# Side-chain swaps in an antibody against a fungal acylphosphatase

The target, an acylphosphatase from Auriculariales: MSQRISFIVTGKVQGVGFRMFTKSRANELGLTGFVENAAHGGVEGEAQGPSDKIQTLIDALQQGPRGSRVDKLEQNDRDLHEGERSFVVRH

The starting antibody Fv: VH: QVQLQQSGAELMKPGASVKISCKSTGYYSPGDIIEWIKQRPGHGLEWIGEIEFGFGFKNYNEKFKGKATFTADTSSNTAYMQLSSLTFEDSAVYYCARWVNVPGRGQNDYWGQGTSVTVSS VL: DIVMTQSPSSLSASLGGRVTITCKASQDIDDGWGWYQHRPGKGPRLLIHYKNTNQPGIPSRFSGGGSGRDYSFNISNLEPEDIATYYCLQLSLWMTFGGGTKLEIK

Predicted complex (target, then binder):
């Protein structure tokens, strides 16, 4: 069953390679979507794919890459995007 | 205290393989990532790659794919790097490192003491 | 892969002086960079991480800045303990070190 979620990650999460970490994990899990740095100092994005793979991604984001401290992860359901074929870093 | 203890120096012949260990003590965090770094004599630092204890994700510098292989033993908090098909260019000091955010102390980097590998005939 | 071109490769300066080291990235690294110190006989240590934030215990005479592809690192009021090799670091695409700058104090 495919699902799409948005996520917002707050803490010491910029400047630690969080976007590449997220893309790497999403690609390994076969998920599509995007990740970007947010103006509030956090990292945010969306991920789409099987619900169990999305949960694995969310668990990985809560740990974060080396040098990070994840204080909070918020997620919300989103409508599916048809034809999305990759996970990308947005600038 | 966070400490990284690496295995001792190795004298190896060309074509052999060597396995270096890196034991982390003092503070454990689920999902810890160990970085591996190479320093040849008279050269700078070169990132080899990393391994995550929790989910077991591994990332290799493309230059070291086929040369380096990471494994980990989560029960002993020990990461391993195996270098295969050794050549004289593999002679270097190899470091493991962690960047960790310890509650009450903040974010810091911690380095092992380094493991010298010498490849000679 | 992101290449970090660091210059100069070596510097000689007087006690109390000031030096500047630069790094140019082959692509933007706006989501992660830093500066490392590697003193003779010591392990490397991180001095400055992302957005010019000095690590705990690192004196303010060490500073860094930059954006996009161009980054700099400065040491003021040079002390004998500053004799070291300094490396820039990017974290936007895995991890890449610059070639290093060997600092000598005369």
């Amino acid at each position: 069953m495919s699902q799409r979620i948005s996520f917002i990650v707050t803490g010491k999460v910029q400047g630690v390679g969080f976007r590449m970490f997220t893309k790497s994990r999403a690609n390994e899990l076969g998920l599509t979507g995007f990740v970007e740095n947010a103006a509030h100092g956090g990292v945010e994005g969306e991920a789409q794919g099987p619900s169990d793979k999305i949960q694995t991604l969310i668990d990985a984001l809560q740990q974060g890459p080396r040098g990070s401290r994840v204080d909070k992860l918020e997620q919300n359901d989103r409508d599916l995007h048809e034809g999305e074929r990759s996970f990308v870093v947005r600038h | 205290q966070v400490q990284l203890q690496q295995s001792g120096a190795e004298l190896m012949k060309p074509g052999a393989s060597v396995k270096i260990s890196c034991k982390s003590t003092g503070y454990y965090s689920p999902g810890d990532i160990i970085e591996w770094i190479k320093q040849r004599p008279g050269h700078g630092l070169e990132w080899i790659g990393e391994i995550e204890f929790g989910f077991g994700f591994k990332n290799y510098n493309e230059k070291f794919k086929g040369k380096a292989t990471f494994t980990a033993d989560t029960s002993s908090n020990t990461a391993y790097m195996q270098l295969s098909s050794l050549t004289f260019e593999d002679s270097a000091v190899y470091y493991c490192a962690r960047w960790v955010n310890v509650p009450g102390r903040g974010q810091n980097d911690y380095w092992g003491q380094g493991t010298s590998v010498t490849v000679s005939s | 892969d992101i290449v970090m071109t660091q210059s100069p490769s070596s510097l000689s300066a007087s006690l109390g002086g000031r030096v500047t080291i630069t790094c140019k990235a082959s692509q933007d690294i706006d989501d992660g960079w830093g500066w490392y110190q590697h003193r003779p006989g010591k392990g490397p240590r991180l001095l400055i991480h992302y957005k010019n934030t000095n690590q705990p215990g690192i004196p303010s005479r060490f500073s860094g800045g930059g954006s996009g592809r161009d980054y700099s690192f400065n040491i003021s009021n040079l002390e004998p303990e500053d004799i070291a090799t300094y490396y820039c670091l990017q974290l936007s695409l895995w991890m890449t070190f610059g070639g290093g700058t060997k600092l000598e104090i005369k």

The site on the target spans a loop around Gly15, a helix bearing Arg19, Met20 and Arg25, and a stretch from Thr56 to Arg69. Numbering is sequential along each chain.

Every structure and binding effect here is computed, not measured. Each candidate is compared with the parent, the best design so far, and its swaps carry forward only if it becomes the new parent.

## Arginine in place of light-chain Gly32

Is there room for arginine where glycine only grazes the target's Gly15? The swap is predicted to diminish binding sharply. No reliable pose emerges, perhaps because the long, charged side chain crowds the target's loop.

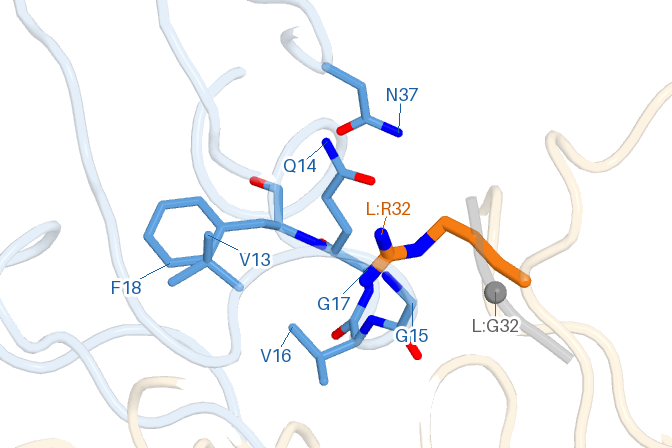
Arginine in place of light-chain Gly32, overlaid on the parent's pose near target Gly15 and Val16, with the old residue gray, the new one orange and the target blue. The close-ups each come from a single predicted structure, whose polar contacts are dashed; some don't hold up in repeat predictions, and the text doesn't count them.

## Threonine in place of light-chain Gly32

What about threonine at the same spot beside the target's Gly15? The score is essentially unchanged. Threonine rests against target Val16, and the pose shifts, trading some heavy-chain contacts for others. A small side chain seems tolerable here.

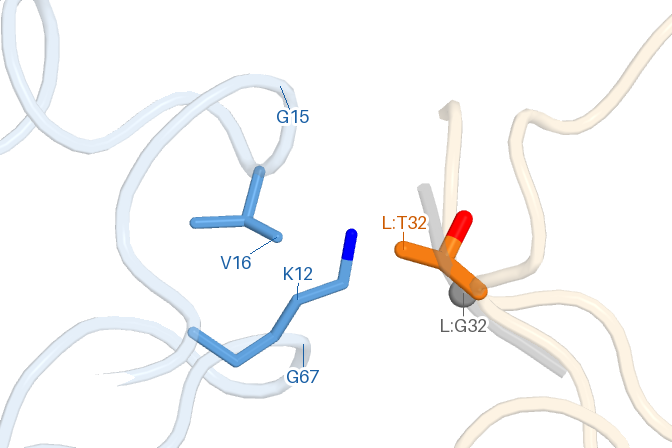
Threonine in place of light-chain Gly32, with the parent overlaid on the new pose, near target Gly15 and Val16.

## Leucine in place of heavy-chain Gly31

This glycine hardly reaches the target's Gln63, so what does leucine do? The modelled interface improves, and this candidate becomes the parent. Leucine lies against target Asp59 and Gln63, probably covering surface that glycine leaves bare, while heavy-chain Asp32 gains a hydrogen bond to that glutamine.

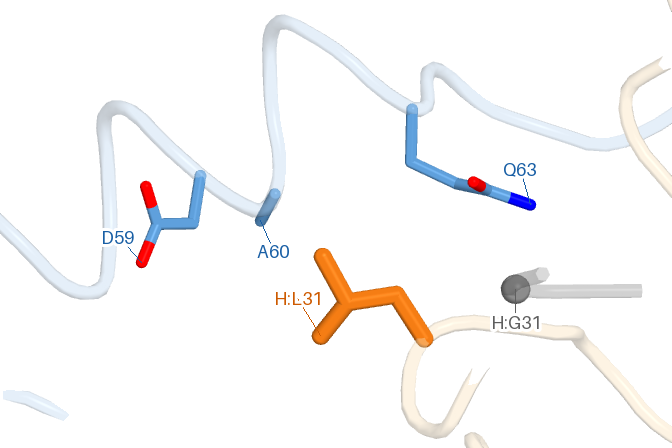
Leucine in place of heavy-chain Gly31, beside target Asp59 and Gln63.

## Glutamines in place of light-chain Asp30 and Tyr50

Asp30 forms a salt bridge with the target's Arg19, and Tyr50 lies against its Lys12, Gln14 and Gly15. How does glutamine fare at both positions? The pair is predicted to weaken binding. Gln30 only hydrogen-bonds to Arg19, while Gln50 touches target Lys12 and Val16 and bonds to the Gln14 backbone. Losing the charge, the ring or both may be responsible.

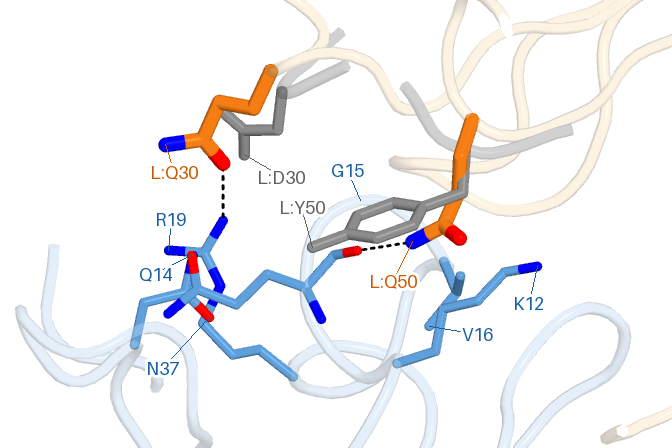
Glutamines in place of light-chain Asp30 and Tyr50, near target Lys12, Gln14, Val16 and Arg19.

## Histidine in place of heavy-chain Phe55, lysine in place of light-chain Leu91

Phe55 meets the target's Thr56, and Leu91 skims its Val16, Gly17 and Arg66. What follows when they become histidine and lysine? The predicted effect is strongly negative, with no dependable pose. Lysine could repel Arg66, though histidine may also contribute.

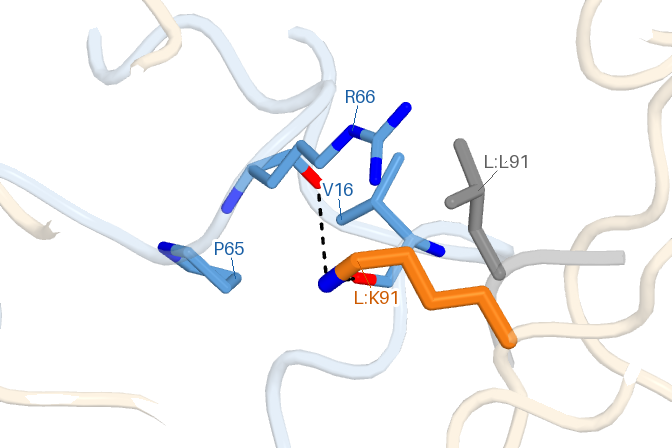
Lysine in place of light-chain Leu91, near target Val16 and Arg66.

## Tyrosines in place of heavy-chain Phe55 and Trp99

How do two tyrosines compare with Phe55, on the target's Thr56, and Trp99, on its Arg66 and Gly67? Predicted binding holds about level. Tyr55 keeps its contact and adds a hydrogen bond to target Asp59, while Tyr99 keeps Arg66 but loses Gly67. Gain and loss may cancel.

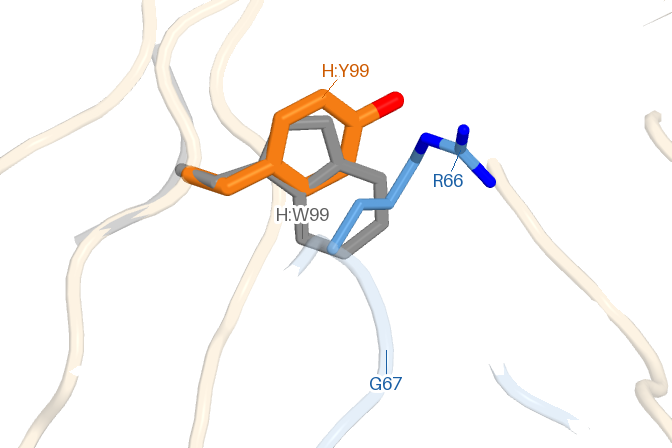
Tyrosine in place of heavy-chain Trp99, by target Arg66 and Gly67.

## Phenylalanine and tyrosine in place of light-chain Leu93 and Met95

Leu93 touches the target's Met20, and Met95 its Arg66. What happens with phenylalanine at 93 and tyrosine at 95? The pair is predicted to boost binding greatly, giving a new parent.

Each ring keeps its predecessor's partner. Aromatic faces suit both methionine sulfur and arginine's flat, charged tip, which may explain the gain, although neither swap can be credited alone. Heavy-chain contacts also rearrange, with Ile33 moving from target Pro65 to Phe21.

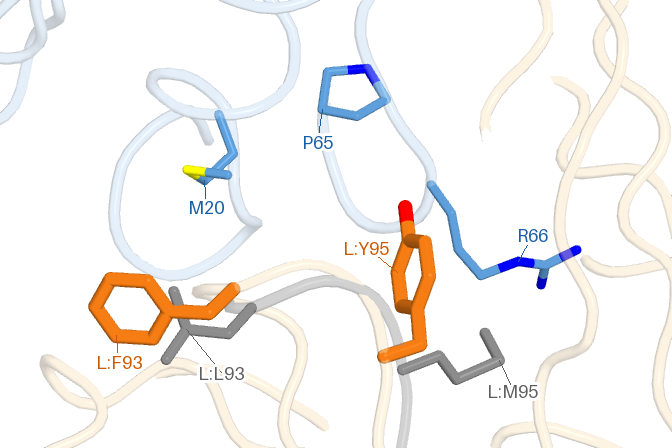
Phenylalanine and tyrosine in place of light-chain Leu93 and Met95, beside target Met20 and Arg66.

## Isoleucine and tyrosine in place of heavy-chain Leu31 and Glu52

Leu31 covers the target's Asp59 and Gln63, while Glu52 just brushes its Arg25. Where do isoleucine at 31 and tyrosine at 52 lead? The modelled interface deteriorates. Tyr52 reaches target Phe21, Gln63 and Pro65, but the pose shifts and Ile31 has no stable contact. The new ring may gain its partners by displacing others.

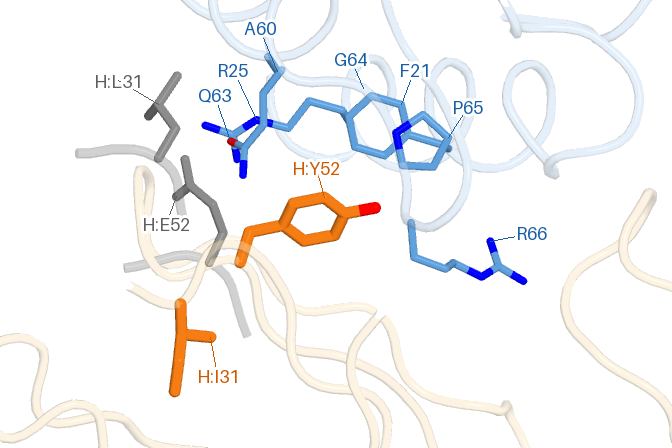
Isoleucine and tyrosine in place of heavy-chain Leu31 and Glu52, near target Phe21, Gln63 and Pro65.

## Lysine in place of heavy-chain Glu35

Glu35 now sits at the fringe of the target's Arg66. What does reversing its charge with lysine do? This candidate is far inferior by the score and finds no convincing pose. Repulsion from the arginine is a likely cause, since charges act beyond direct contact.

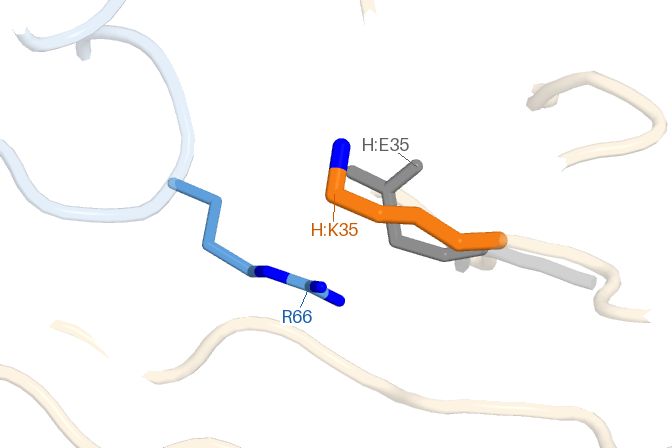
Lysine in place of heavy-chain Glu35, near target Arg66.

## Threonine in place of heavy-chain Phe57, asparagine in place of light-chain Asp30

Phe57 spans the target's Arg25, Glu28, Leu29 and Thr56, and Asp30 pairs with its Arg19. How do threonine and asparagine serve instead? They are predicted to weaken binding severely. Thr57 retains only Arg25, and neutral Asn30 scarcely meets Arg19. Both losses plausibly matter.

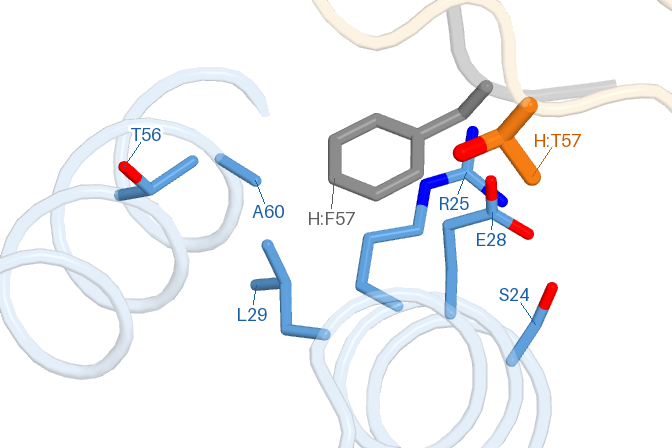
Threonine in place of heavy-chain Phe57, near target Arg25, Glu28, Leu29 and Thr56.

## Aspartate in place of light-chain Ser92

What does aspartate bring where serine lightly touches the target's Gly17 and Met20? The predicted effect is large and negative, even though Asp92 forms a salt bridge with target Arg19. The contacts do not explain this well; partly burying a charge may cost more than the bridge returns.

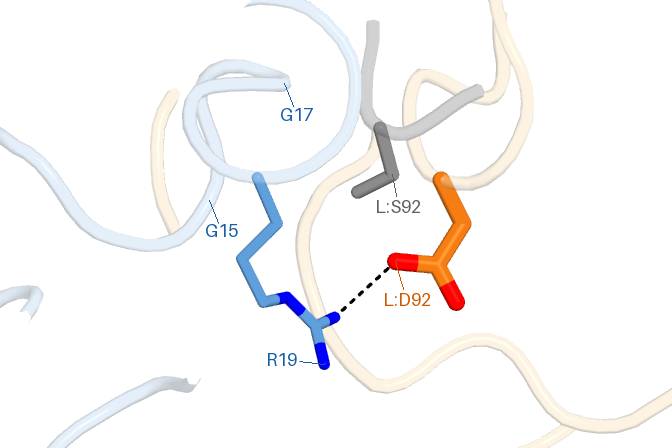
Aspartate in place of light-chain Ser92, near target Gly17 and Arg19.

## Methionine in place of heavy-chain Phe57, arginine in place of light-chain Tyr50

Can methionine stand in for Phe57, on the target's Arg25, Glu28, Leu29 and Thr56, and arginine for Tyr50, on its Lys12, Gln14 and Gly15? The modelled interface deteriorates badly, leaving no trustworthy pose. Methionine lacks the broad ring, and arginine may repel Lys12; either could be the cause.

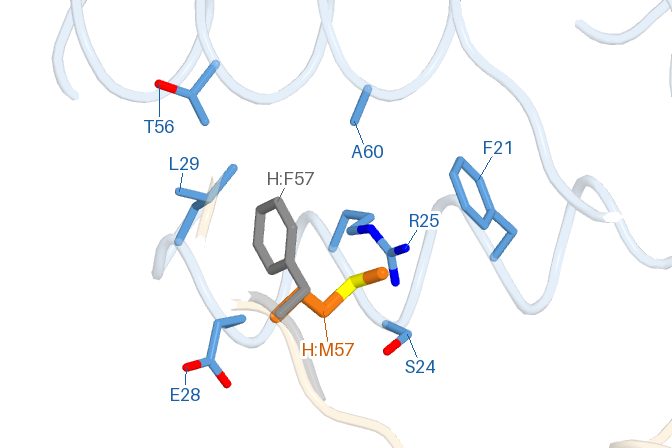
Methionine in place of heavy-chain Phe57, overlaid on the parent's pose near target Arg25, Glu28, Leu29 and Thr56.

## Phenylalanine in place of heavy-chain Leu31

Does a ring differ from leucine against the target's Asp59 and Gln63? By the score, hardly at all. Phe31 keeps only the Asp59 contact, so its extra bulk seems to add nothing.

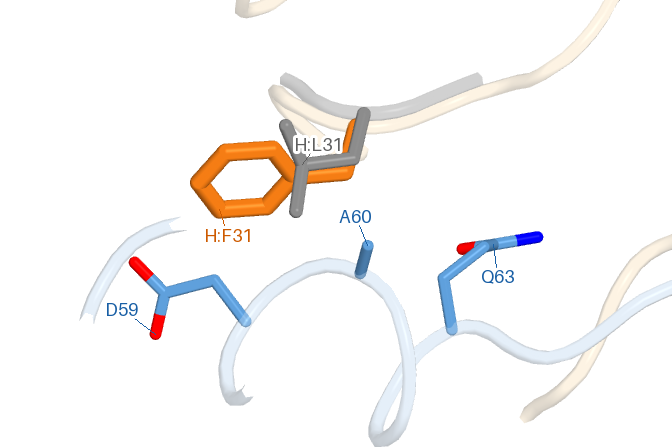
Phenylalanine in place of heavy-chain Leu31, beside target Asp59 and Gln63.

## Glutamine and tyrosine in place of heavy-chain Phe57 and Asp109

Phe57 occupies the target's patch around Leu29, and Asp109 forms a salt bridge with its Arg66. What comes of glutamine at 57 and tyrosine at 109? They are predicted to diminish binding drastically, and the pose is uncertain. Removing a nonpolar face and a charge partner together may be too much.

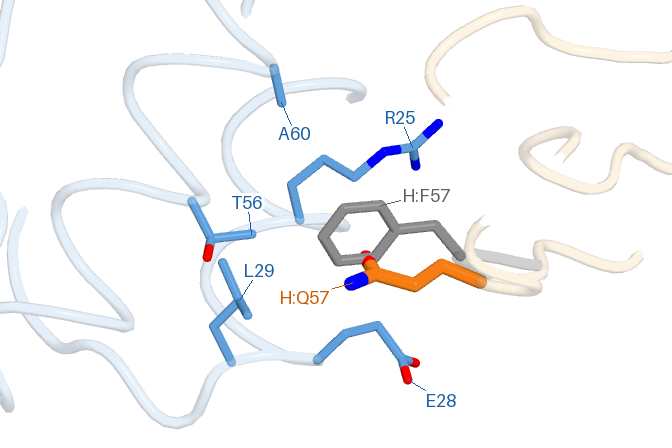
Glutamine in place of heavy-chain Phe57, near target Arg25, Glu28, Leu29 and Thr56.

## Glutamates in place of light-chain Asp30 and Thr53

Asp30 pairs with the target's Arg19, and Thr53 leans on its Lys12. What does glutamate do at both? The pair is predicted to strengthen binding and becomes the parent. Glu30 preserves the Arg19 salt bridge, Glu53 adds one to Lys12, and heavy-chain Glu35 regains its bridge to target Arg66. Better charge matching is a likely reason, though the swaps are not tested separately.

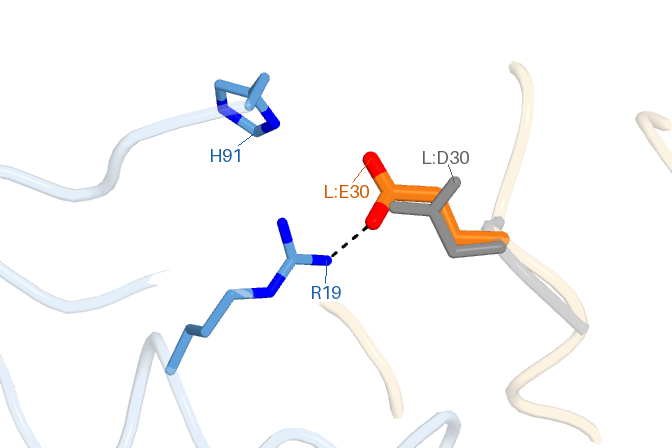
Glutamate in place of light-chain Asp30, near target Arg19 and His91.

## Valine in place of light-chain Trp94

How does valine compare with tryptophan against the target's Met20 and Ser24? It is much inferior by the score. Val94 makes no lasting contact, probably being too short, and heavy-chain Asn59 loses its hydrogen bond to Ser24.

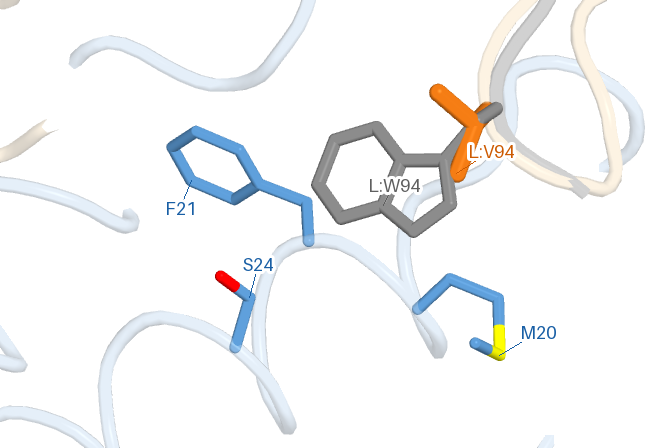
Valine in place of light-chain Trp94, near target Met20 and Ser24.

## The resulting design

The best design overall carries heavy-chain Leu31 and light-chain Glu30, Glu53, Phe93 and Tyr95. It is predicted to bind far better than the start, with a confidently modelled interface.

Its sequence: VH: QVQLQQSGAELMKPGASVKISCKSTGYYSPLDIIEWIKQRPGHGLEWIGEIEFGFGFKNYNEKFKGKATFTADTSSNTAYMQLSSLTFEDSAVYYCARWVNVPGRGQNDYWGQGTSVTVSS VL: DIVMTQSPSSLSASLGGRVTITCKASQDIEDGWGWYQHRPGKGPRLLIHYKNENQPGIPSRFSGGGSGRDYSFNISNLEPEDIATYYCLQLSFWYTFGGGTKLEIK

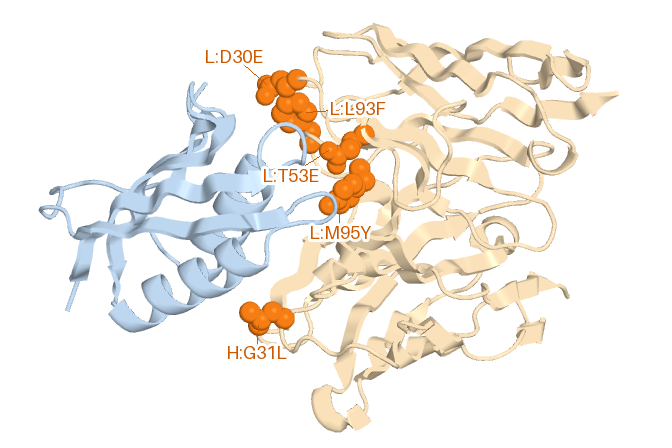
The final complex, with the target pale blue, the antibody pale orange and side chains that differ from the start as orange spheres.

## What this target wants

The predictions favor acidic partners for the target's positive charges: light-chain Glu30 for Arg19, light-chain Glu53 for Lys12, and heavy-chain Glu35 and Asp109 for Arg66.

They also favor broad aromatic surfaces. Light-chain Phe93 and Trp94 cover target Met20, light-chain Tyr95 and heavy-chain Trp99 meet Arg66, and heavy-chain Phe57 spans the patch around Leu29. At heavy-chain position 31, leucine or phenylalanine suits the surface by target Asp59.

They argue against positive charges near the target's Arg66 or its Lys12–Gly15 stretch, and against shrinking light-chain Trp94. Every candidate replacing heavy-chain Phe57 or light-chain Tyr50, or neutralizing light-chain position 30, also scores worse, though each carries a second swap. Finally, a new salt bridge is no guarantee: aspartate at light-chain position 92 makes one and is still strongly disfavored.